The surface this nanobody covers on its target, a TIGR02450 family Trp-rich protein, is a stretch of strands and adjoining loops where exposed leucines lie among charged side chains. All the structures and binding changes that follow come from computation, and none from laboratory measurement.

The target sequence is: MNRLNPRKLLLSKWTAAHPQRREKHFLVTELFCDEEGTVLDIELQAVLTRRCQRLSWQTLQNDSEWRMGWR

The starting nanobody is: QVQLQESGGGLVQAGGSLRLSCAASGNIYRIDGAGWYRQAPGKEREFVAGINDEGTEYADSVKGRFTISRDNAKNTVYLQMNSLKPEDTAVYYCAATLENTAKQYWGQGTQVTVSS

This is the structural model for those sequences.
């Protein structure tokens, strides 16, 4: 499991372990917080296609699917 | 309560330059990470540039033309925009997180209009 501080995720770089749609490298481009300021979700942007998706930040903790950095 | 305030937008001819500023007032904590985003009419908001302790990132459409920087003493983030093109026309927003909290704060936006 990747050990993460969600407030530090902005601009973090990620590699999908199982790339789909020719999308391997990703950048966290936005954080989404609740009314109390807790980070809930992130916007993850595929570098090649520019496609964005909104995910729970905990999705990136799964190190069988997500690796830190562009590898 | 933290307030982000953008400034520096306006009308400029193609090939010109603007410098946007985003100041975090009412706060004693440093900006942890920050980004600039833009939204043109009829389009979704897109990432333009970001900065954190590890470095900077740029959208491909602005690399080489835009430079993000920050002044921690002033709690201010800047976007230097050079060689502006009509397609850079948009409302530009800043967003930032602070070292003491997971909150992300947004400014109200500043209009940038690039005439051909």
């Amino acid at each position: 499991m990747n050990r993460l501080n969600p407030r530090k995720l902005l601009l973090s770089k990620w590699t999908a372990a199982h790339p789909q749609r020719r999308e391997k490298h990703f950048l966290v481009t936005e954080l989404f917080c609740d009314e109390e300021g807790t980070v809930l979700d992130i916007e993850l942007q595929a570098v090649l296609t520019r496609r964005c998706q909104r995910l729970s930040w905990q999705t990136l903790q799964n190190d069988s699917e997500w690796r830190m950095g562009w590898r | 309560q933290v307030q982000l305030q953008e400034s520096g937008g306006g009308l400029v001819q193609a090939g010109g330059s603007l410098r946007l500023s985003c100041a975090a007032s009412g706060n004693i904590y440093r900006i942890d990470g920050a980004g600039w985003y833009r939204q043109a009419p009829g389009k979704e908001r897109e990432f333009v540039a970001g900065i954190n302790d590890e470095g900077t990132e740029y959208a491909d459409s602005v690399k080489g033309r835009f430079t993000i920087s920050r002044d921690n003493a002033k709690n201010t983030v800047y976007l230097q925009m050079n060689s502006l093109k009509p397609e850079d026309t948009a409302v530009y927003y800043c967003a930032a997180t602070l070292e003491n909290t997971a909150k992300q704060y947004w400014g109200q936006g500043t209009q940038v209009t690039v005439s051909s």

Residues are numbered sequentially along each chain, without an antibody numbering scheme. At the outset, the binder's framework lays Phe47 against target Leu11, Leu27 and Thr29, while binder Tyr37 hydrogen-bonds to the backbone of that threonine. Binder Arg45 and Trp106 meet target Glu30. Of the binder's loops, CDR1 reaches target Lys8, CDR2 lies by target Leu10, Leu11, Lys13 and Leu27, and CDR3 touches target Arg7, Leu31, Gly37 and Val39. Each variant is made from the best design so far, the incumbent, and compared with it.

As long as glycine 50 to lysine and alanine 59 to serine are included, the binder is predicted to underperform the incumbent. In CDR2, Gly50 grazes target Leu11, and Ala59 has no stable contact. The variant cannot be placed reliably on the target, so it is only an inference that a long, charged lysine fits poorly beside the leucine.

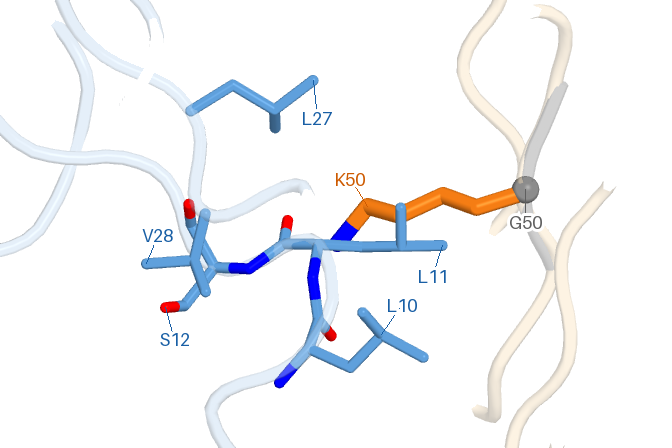
Glycine 50 to lysine is overlaid on the earlier design's pose, with the old residue gray, the new one orange, and target Leu10, Leu11, Ser12, Leu27 and Val28 blue. Here and below, any dashes link polar atoms that lie close in one sampled model; only those that persist from model to model count as bonds in the text.

With glutamate 54 to aspartate and lysine 103 to arginine applied, predicted binding is maintained. Both replacements conserve charge, and binder position 54 makes no lasting contact in either form. In CDR3, Arg103 rests against target Gly37 as the lysine does, though without the hydrogen bond between their backbones. The starting design stays.

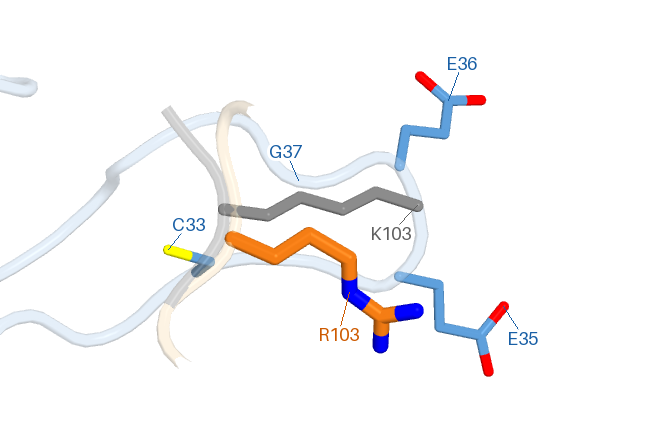
Lysine 103 to arginine is shown with target Cys33, Glu35, Glu36 and Gly37.

The expected effect on affinity of aspartate 32 to arginine is negligible. This CDR1 position gives up a salt bridge to target Lys8 and brings a positive charge near target Arg7. Binder Asp60 also loses its salt bridge to target Arg50. These changes look unfavorable and do not explain the tie, which leaves the incumbent in place.

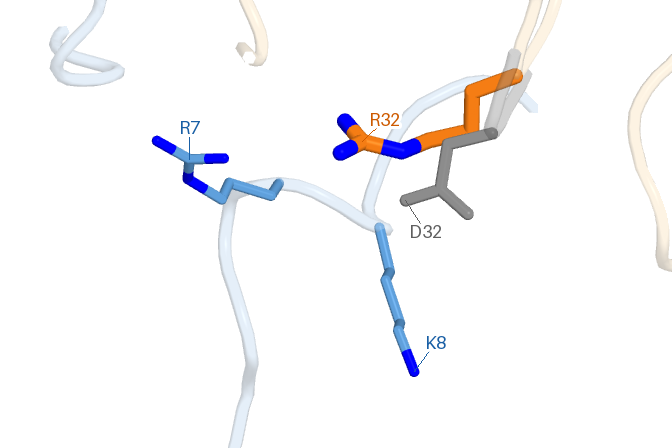
Aspartate 32 to arginine is shown with target Arg7 and Lys8.

Changing glycine 33 to alanine and glutamate 57 to valine renders the binder far more potent in modelled binding. Ala33 in CDR1 settles against target Leu10, which the glycine only brushes. Val57 in CDR2 gives up the glutamate's salt bridge to target Lys13 but stays on target Leu27. Nonpolar side chains plausibly suit these leucines enough to outweigh losses elsewhere, including the hydrogen bond from binder Asn52 to the target Leu10 backbone. Neither replacement can be credited alone, and both are carried forward.

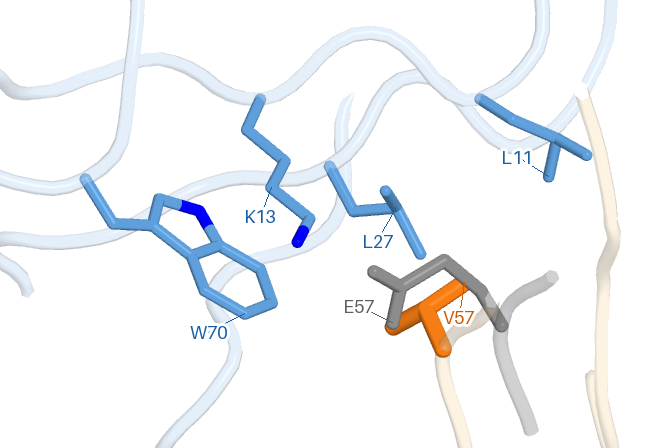
Glutamate 57 to valine is shown with target Leu11, Lys13, Leu27 and Trp70.

If the binder takes on threonine 101 to glycine, its engagement with the target is predicted to be enhanced. Either residue only skims target Arg7, so contacts give no explanation. Glycine may let CDR3 adopt a backbone shape that is difficult for other residues. Gly101 joins the incumbent.

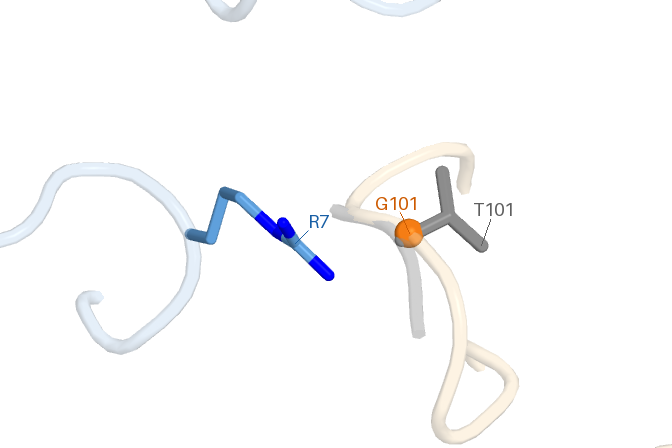
Threonine 101 to glycine is shown with target Arg7.

The aspartate 32 to arginine variant, made in this new background, brings no computed gain or loss. The arginine now lies against target Arg7 and hydrogen-bonds to its backbone, perhaps repaying the lost salt bridge to target Lys8. It is not retained.

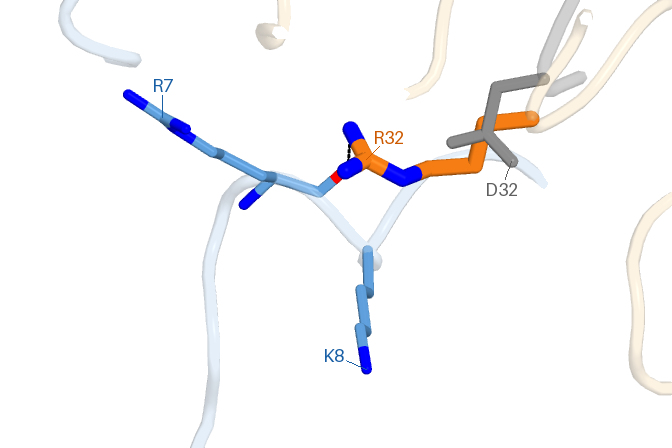
Aspartate 32 to arginine appears beside target Arg7 and Lys8.

As long as aspartate 32 to arginine and leucine 98 to phenylalanine are both included, the binder is predicted to outbind the incumbent. Arg32 again trades the salt bridge for a hydrogen bond to the target Arg7 backbone, and it lies along target Arg7 and Lys8 despite their like charge. Binder Val57 gains contact with target Lys13. Since the arginine alone is neutral, Phe98 appears to make the difference, by itself or in partnership. Neither residue at 98 holds a target contact, which suggests an indirect effect on the shape of CDR3. Both replacements are kept.

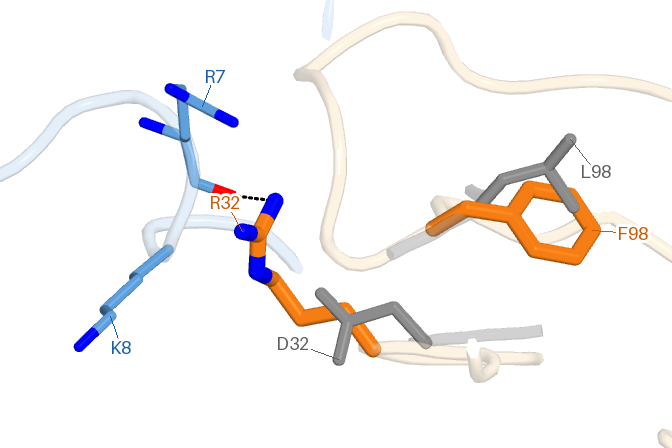
Aspartate 32 to arginine and leucine 98 to phenylalanine are shown with target Arg7 and Lys8.

With asparagine 52 to threonine applied, binding is expected to hold steady. Both small polar side chains sit against target Leu11 and seem interchangeable at this CDR2 position. Asn52 remains.

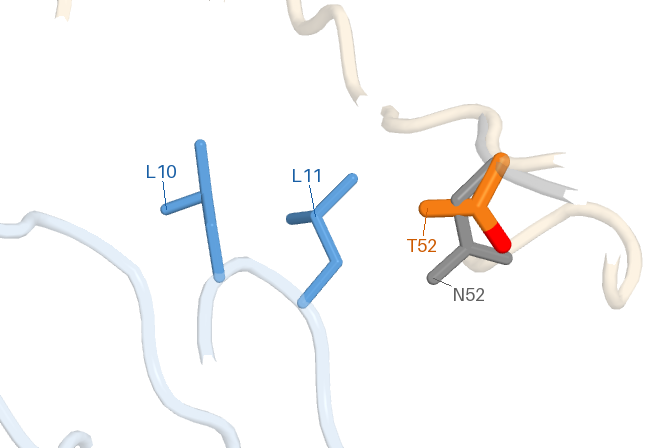
Asparagine 52 to threonine is shown with target Leu10 and Leu11.

The predicted effect on affinity of glutamate 99 to aspartate with glycine 101 to serine is detrimental. The hydrogen bond from the binder backbone at 99 to target Arg7 disappears, while Ser101, like the glycine, hardly meets that arginine. Either replacement could disturb the path of CDR3, and neither is kept.

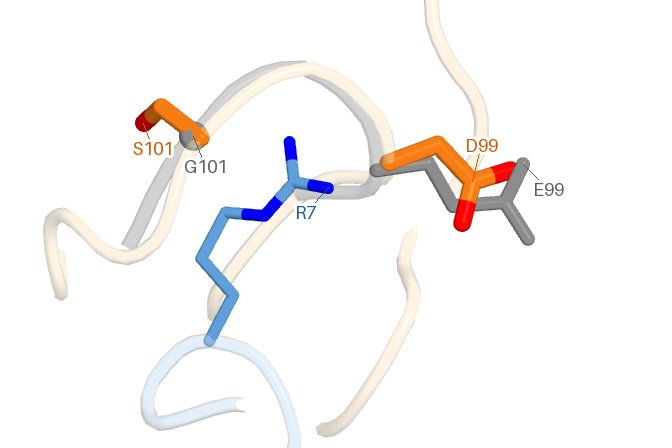
Glutamate 99 to aspartate and glycine 101 to serine are shown with target Arg7.

Changing valine 57 to tryptophan and glutamate 99 to tryptophan renders the binder far less potent in computed binding. Trp57 keeps the valine's contacts with target Leu27 and Trp70 and exchanges target Lys13 for Val47. Trp99 loses the backbone hydrogen bond to target Arg7, and binder Arg32 lets go of that residue too. The loosened hold on Arg7 is a plausible cause, although bulk at 57 may contribute. The incumbent stands.

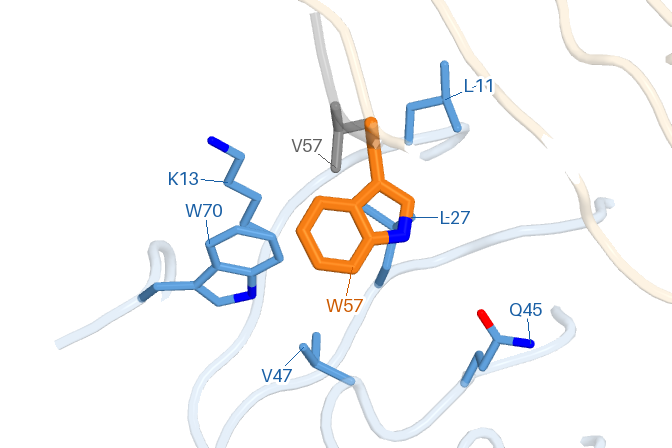
Valine 57 to tryptophan is shown with target Leu11, Lys13, Leu27, Gln45, Val47 and Trp70.

If the binder takes on alanine 33 to phenylalanine and asparagine 100 to glutamine, its engagement is expected to be impaired. Gln100 preserves a backbone hydrogen bond to target Arg7, and Phe33 reaches target Leu11 as well as Leu10. However, binder Arg32 no longer lies against target Arg7 and Lys8, so the ring may gain its contact at its neighbor's expense. The pair is set aside.

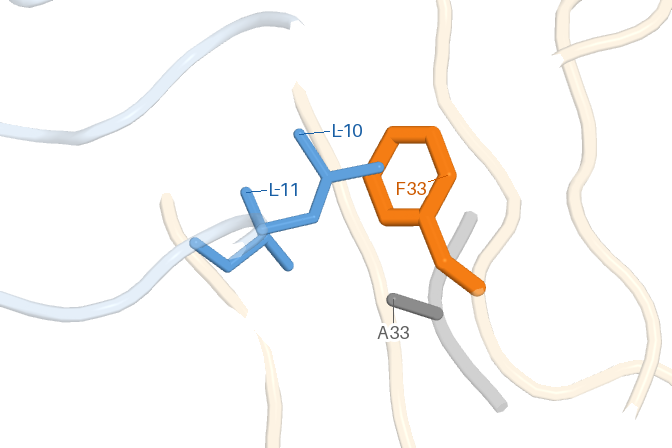
Alanine 33 to phenylalanine is shown with target Leu10 and Leu11.

The variant combining alanine 33 to glycine, asparagine 100 to glycine and lysine 103 to arginine is one to keep, with better predicted binding. Gly33 retains only a light touch on target Leu10, and Gly100 loses the backbone hydrogen bond to target Arg7. In return, Arg103 presses on target Cys33, which the lysine scarcely reaches, and hydrogen-bonds to the backbone of target Asp34. Binder Tyr37 also regains its packing against target Thr29. Arginine is a reasonable match for this acidic target loop, but it brought no gain in its earlier pairing, so the credit is shared and all three advance.

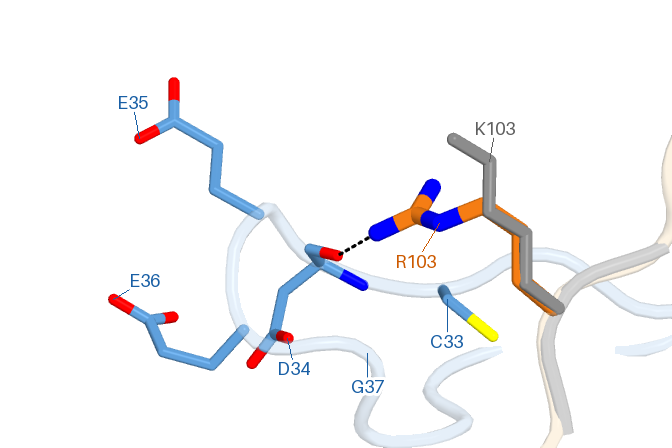
Lysine 103 to arginine is shown with target Cys33, Asp34, Glu35, Glu36 and Gly37.

As long as valine 57 to threonine and glycine 101 to asparagine are included, the binder is predicted to fall far short of the incumbent. Thr57 stays on target Leu27 but touches target Lys13 in place of Trp70, and Asn101 loses the glycine's faint contact with target Arg7. A hydroxyl on a nonpolar patch, a less pliable CDR3, or both could be responsible.

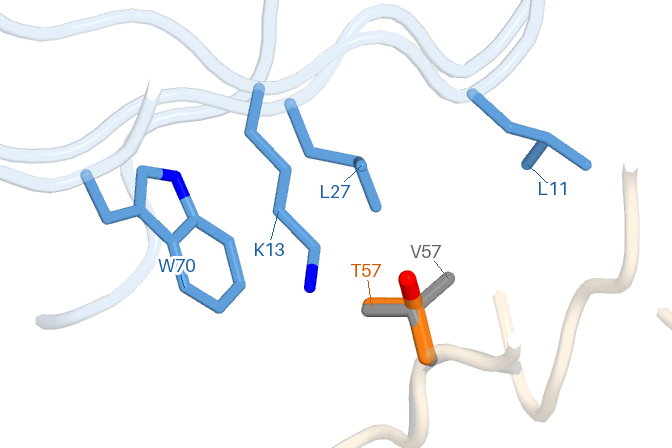
Valine 57 to threonine is shown with target Leu11, Lys13, Leu27 and Trp70.

With glycine 101 to serine applied alone, modelled binding is sharply reduced. Ser101 has no stable contact, and binder Arg32 stops resting against target Arg7. So large a penalty for so small a side chain supports the idea that the loop needs glycine's compactness or backbone freedom here. Gly101 stays.

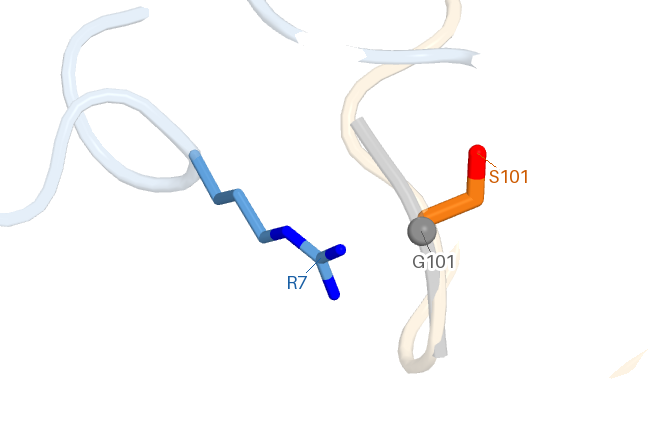
Glycine 101 to serine is shown with target Arg7.

The expected effect on affinity of arginine 32 to aspartate with alanine 34 to leucine is strongly detrimental. Asp32 recovers the salt bridge to target Lys8 but surrenders the arginine's packing and its hydrogen bond to target Arg7. Leu34, like the alanine, only grazes target Leu11. Because aspartate and arginine tie in earlier backgrounds, crowding by the leucine within the binder is a reasonable but unproven suspect. Neither replacement advances.

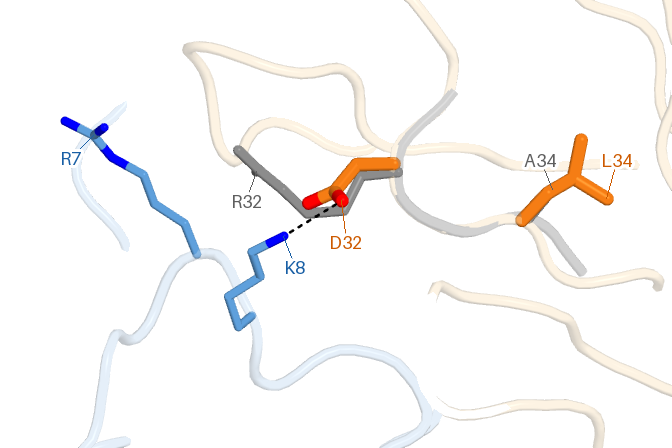
Arginine 32 to aspartate and alanine 34 to leucine are shown with target Arg7 and Lys8.

Changing isoleucine 51 to leucine and glutamine 104 to glutamate renders the binder far less potent in predicted binding. In the incumbent, Ile51 just brushes target Leu11, whereas Gln104 lies on target Leu10 and hydrogen-bonds to the backbone of target Leu31. The variant has no trustworthy placement, so its contacts are unknown. Glutamate lacks the amide's hydrogen-bond donor and might be repelled by target Glu30, but Leu51 cannot be cleared. Both are discarded.

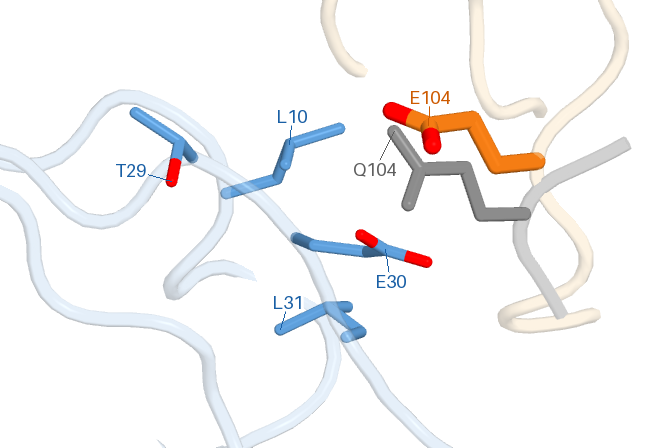
Glutamine 104 to glutamate is shown with target Leu10, Thr29, Glu30 and Leu31.

If the binder takes on arginine 32 to asparagine, glycine 33 to alanine and glycine 101 to serine, its engagement is predicted to be severely impaired. Asn32 hydrogen-bonds to target Lys8 and the Arg7 backbone but lacks the arginine's packing. Ala33 returns to target Leu10, while binder Tyr37 and Arg103 lose their packing on target Thr29 and Cys33, respectively. Ser101, in marginal contact with target Arg7, is costly by itself and could account for the decline. The incumbent is unchanged.

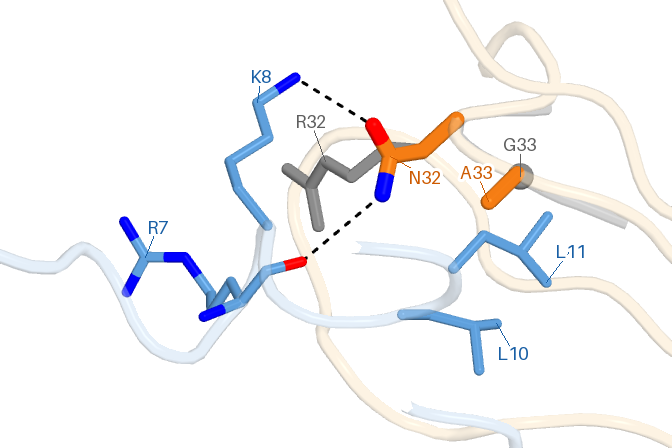
Arginine 32 to asparagine and glycine 33 to alanine are shown with target Arg7, Lys8, Leu10 and Leu11.

The variant pairing glycine 100 to proline with arginine 103 to aspartate is one to drop, with far weaker computed binding. Asp103 still touches target Cys33 but loses the hydrogen bond to target Asp34 and brings negative charge to an acidic loop. Pro100 skims target Arg7 as the glycine does, yet may stiffen CDR3. Either could explain why binder Gln104 slips off target Leu10 and binder Arg32 off target Lys8.

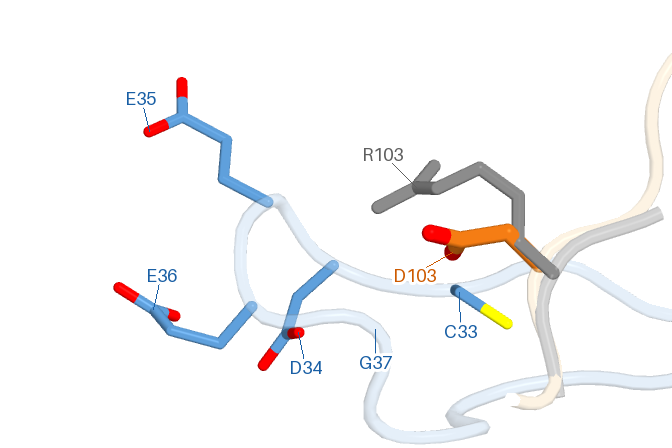
Arginine 103 to aspartate is shown with target Cys33, Asp34, Glu35, Glu36 and Gly37.

The best design overall is therefore the incumbent that differs from the start by Arg32, Val57, Phe98, Gly100, Gly101 and Arg103, with position 33 back at glycine. Its interface is modelled with confidence, and its predicted binding is far better than that of the starting nanobody.

Its sequence is: QVQLQESGGGLVQAGGSLRLSCAASGNIYRIRGAGWYRQAPGKEREFVAGINDEGTVYADSVKGRFTISRDNAKNTVYLQMNSLKPEDTAVYYCAATFEGGARQYWGQGTQVTVSS

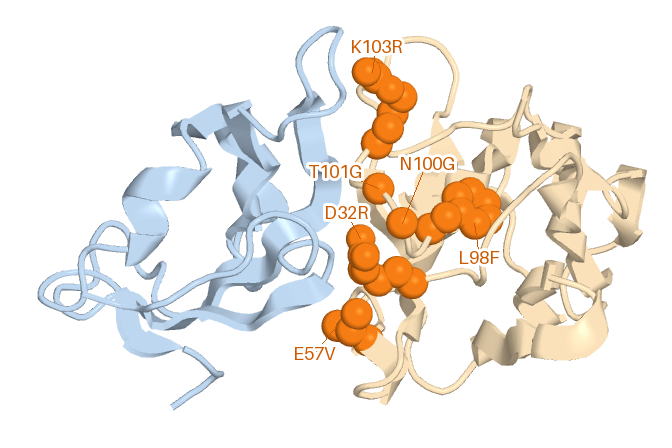
The whole final complex shows the target in pale blue, the binder in pale orange, and the side chains that differ from the start as orange spheres.

Against this target, the predictions favor a binder that covers the strands with aromatic and compact nonpolar side chains. Binder Phe47 lies on target Leu11, Leu27 and Thr29, and binder Val57 on target Leu27 and Trp70. The framework also supplies Tyr37 for target Thr29, Arg45 and Trp106 for target Glu30, and Glu46 for target Arg50, though no variant tests the framework. Around this center, the favored side chains are long hydrogen-bond donors that reach the target's backbone: Arg32 to target Arg7, Arg103 to target Asp34, and Gln104 to target Leu31. The clearest single preference is glycine at binder position 101, which, like Phe98, seems to help through loop shape.

The predictions argue against adding even a small side chain at 101. Less certainly, because the replacements come in combinations, they disfavor bulk at binder positions 33, 34 and 50, threonine or tryptophan at 57, aspartate or tryptophan at 99, proline at 100, and negative charge at 103 or 104.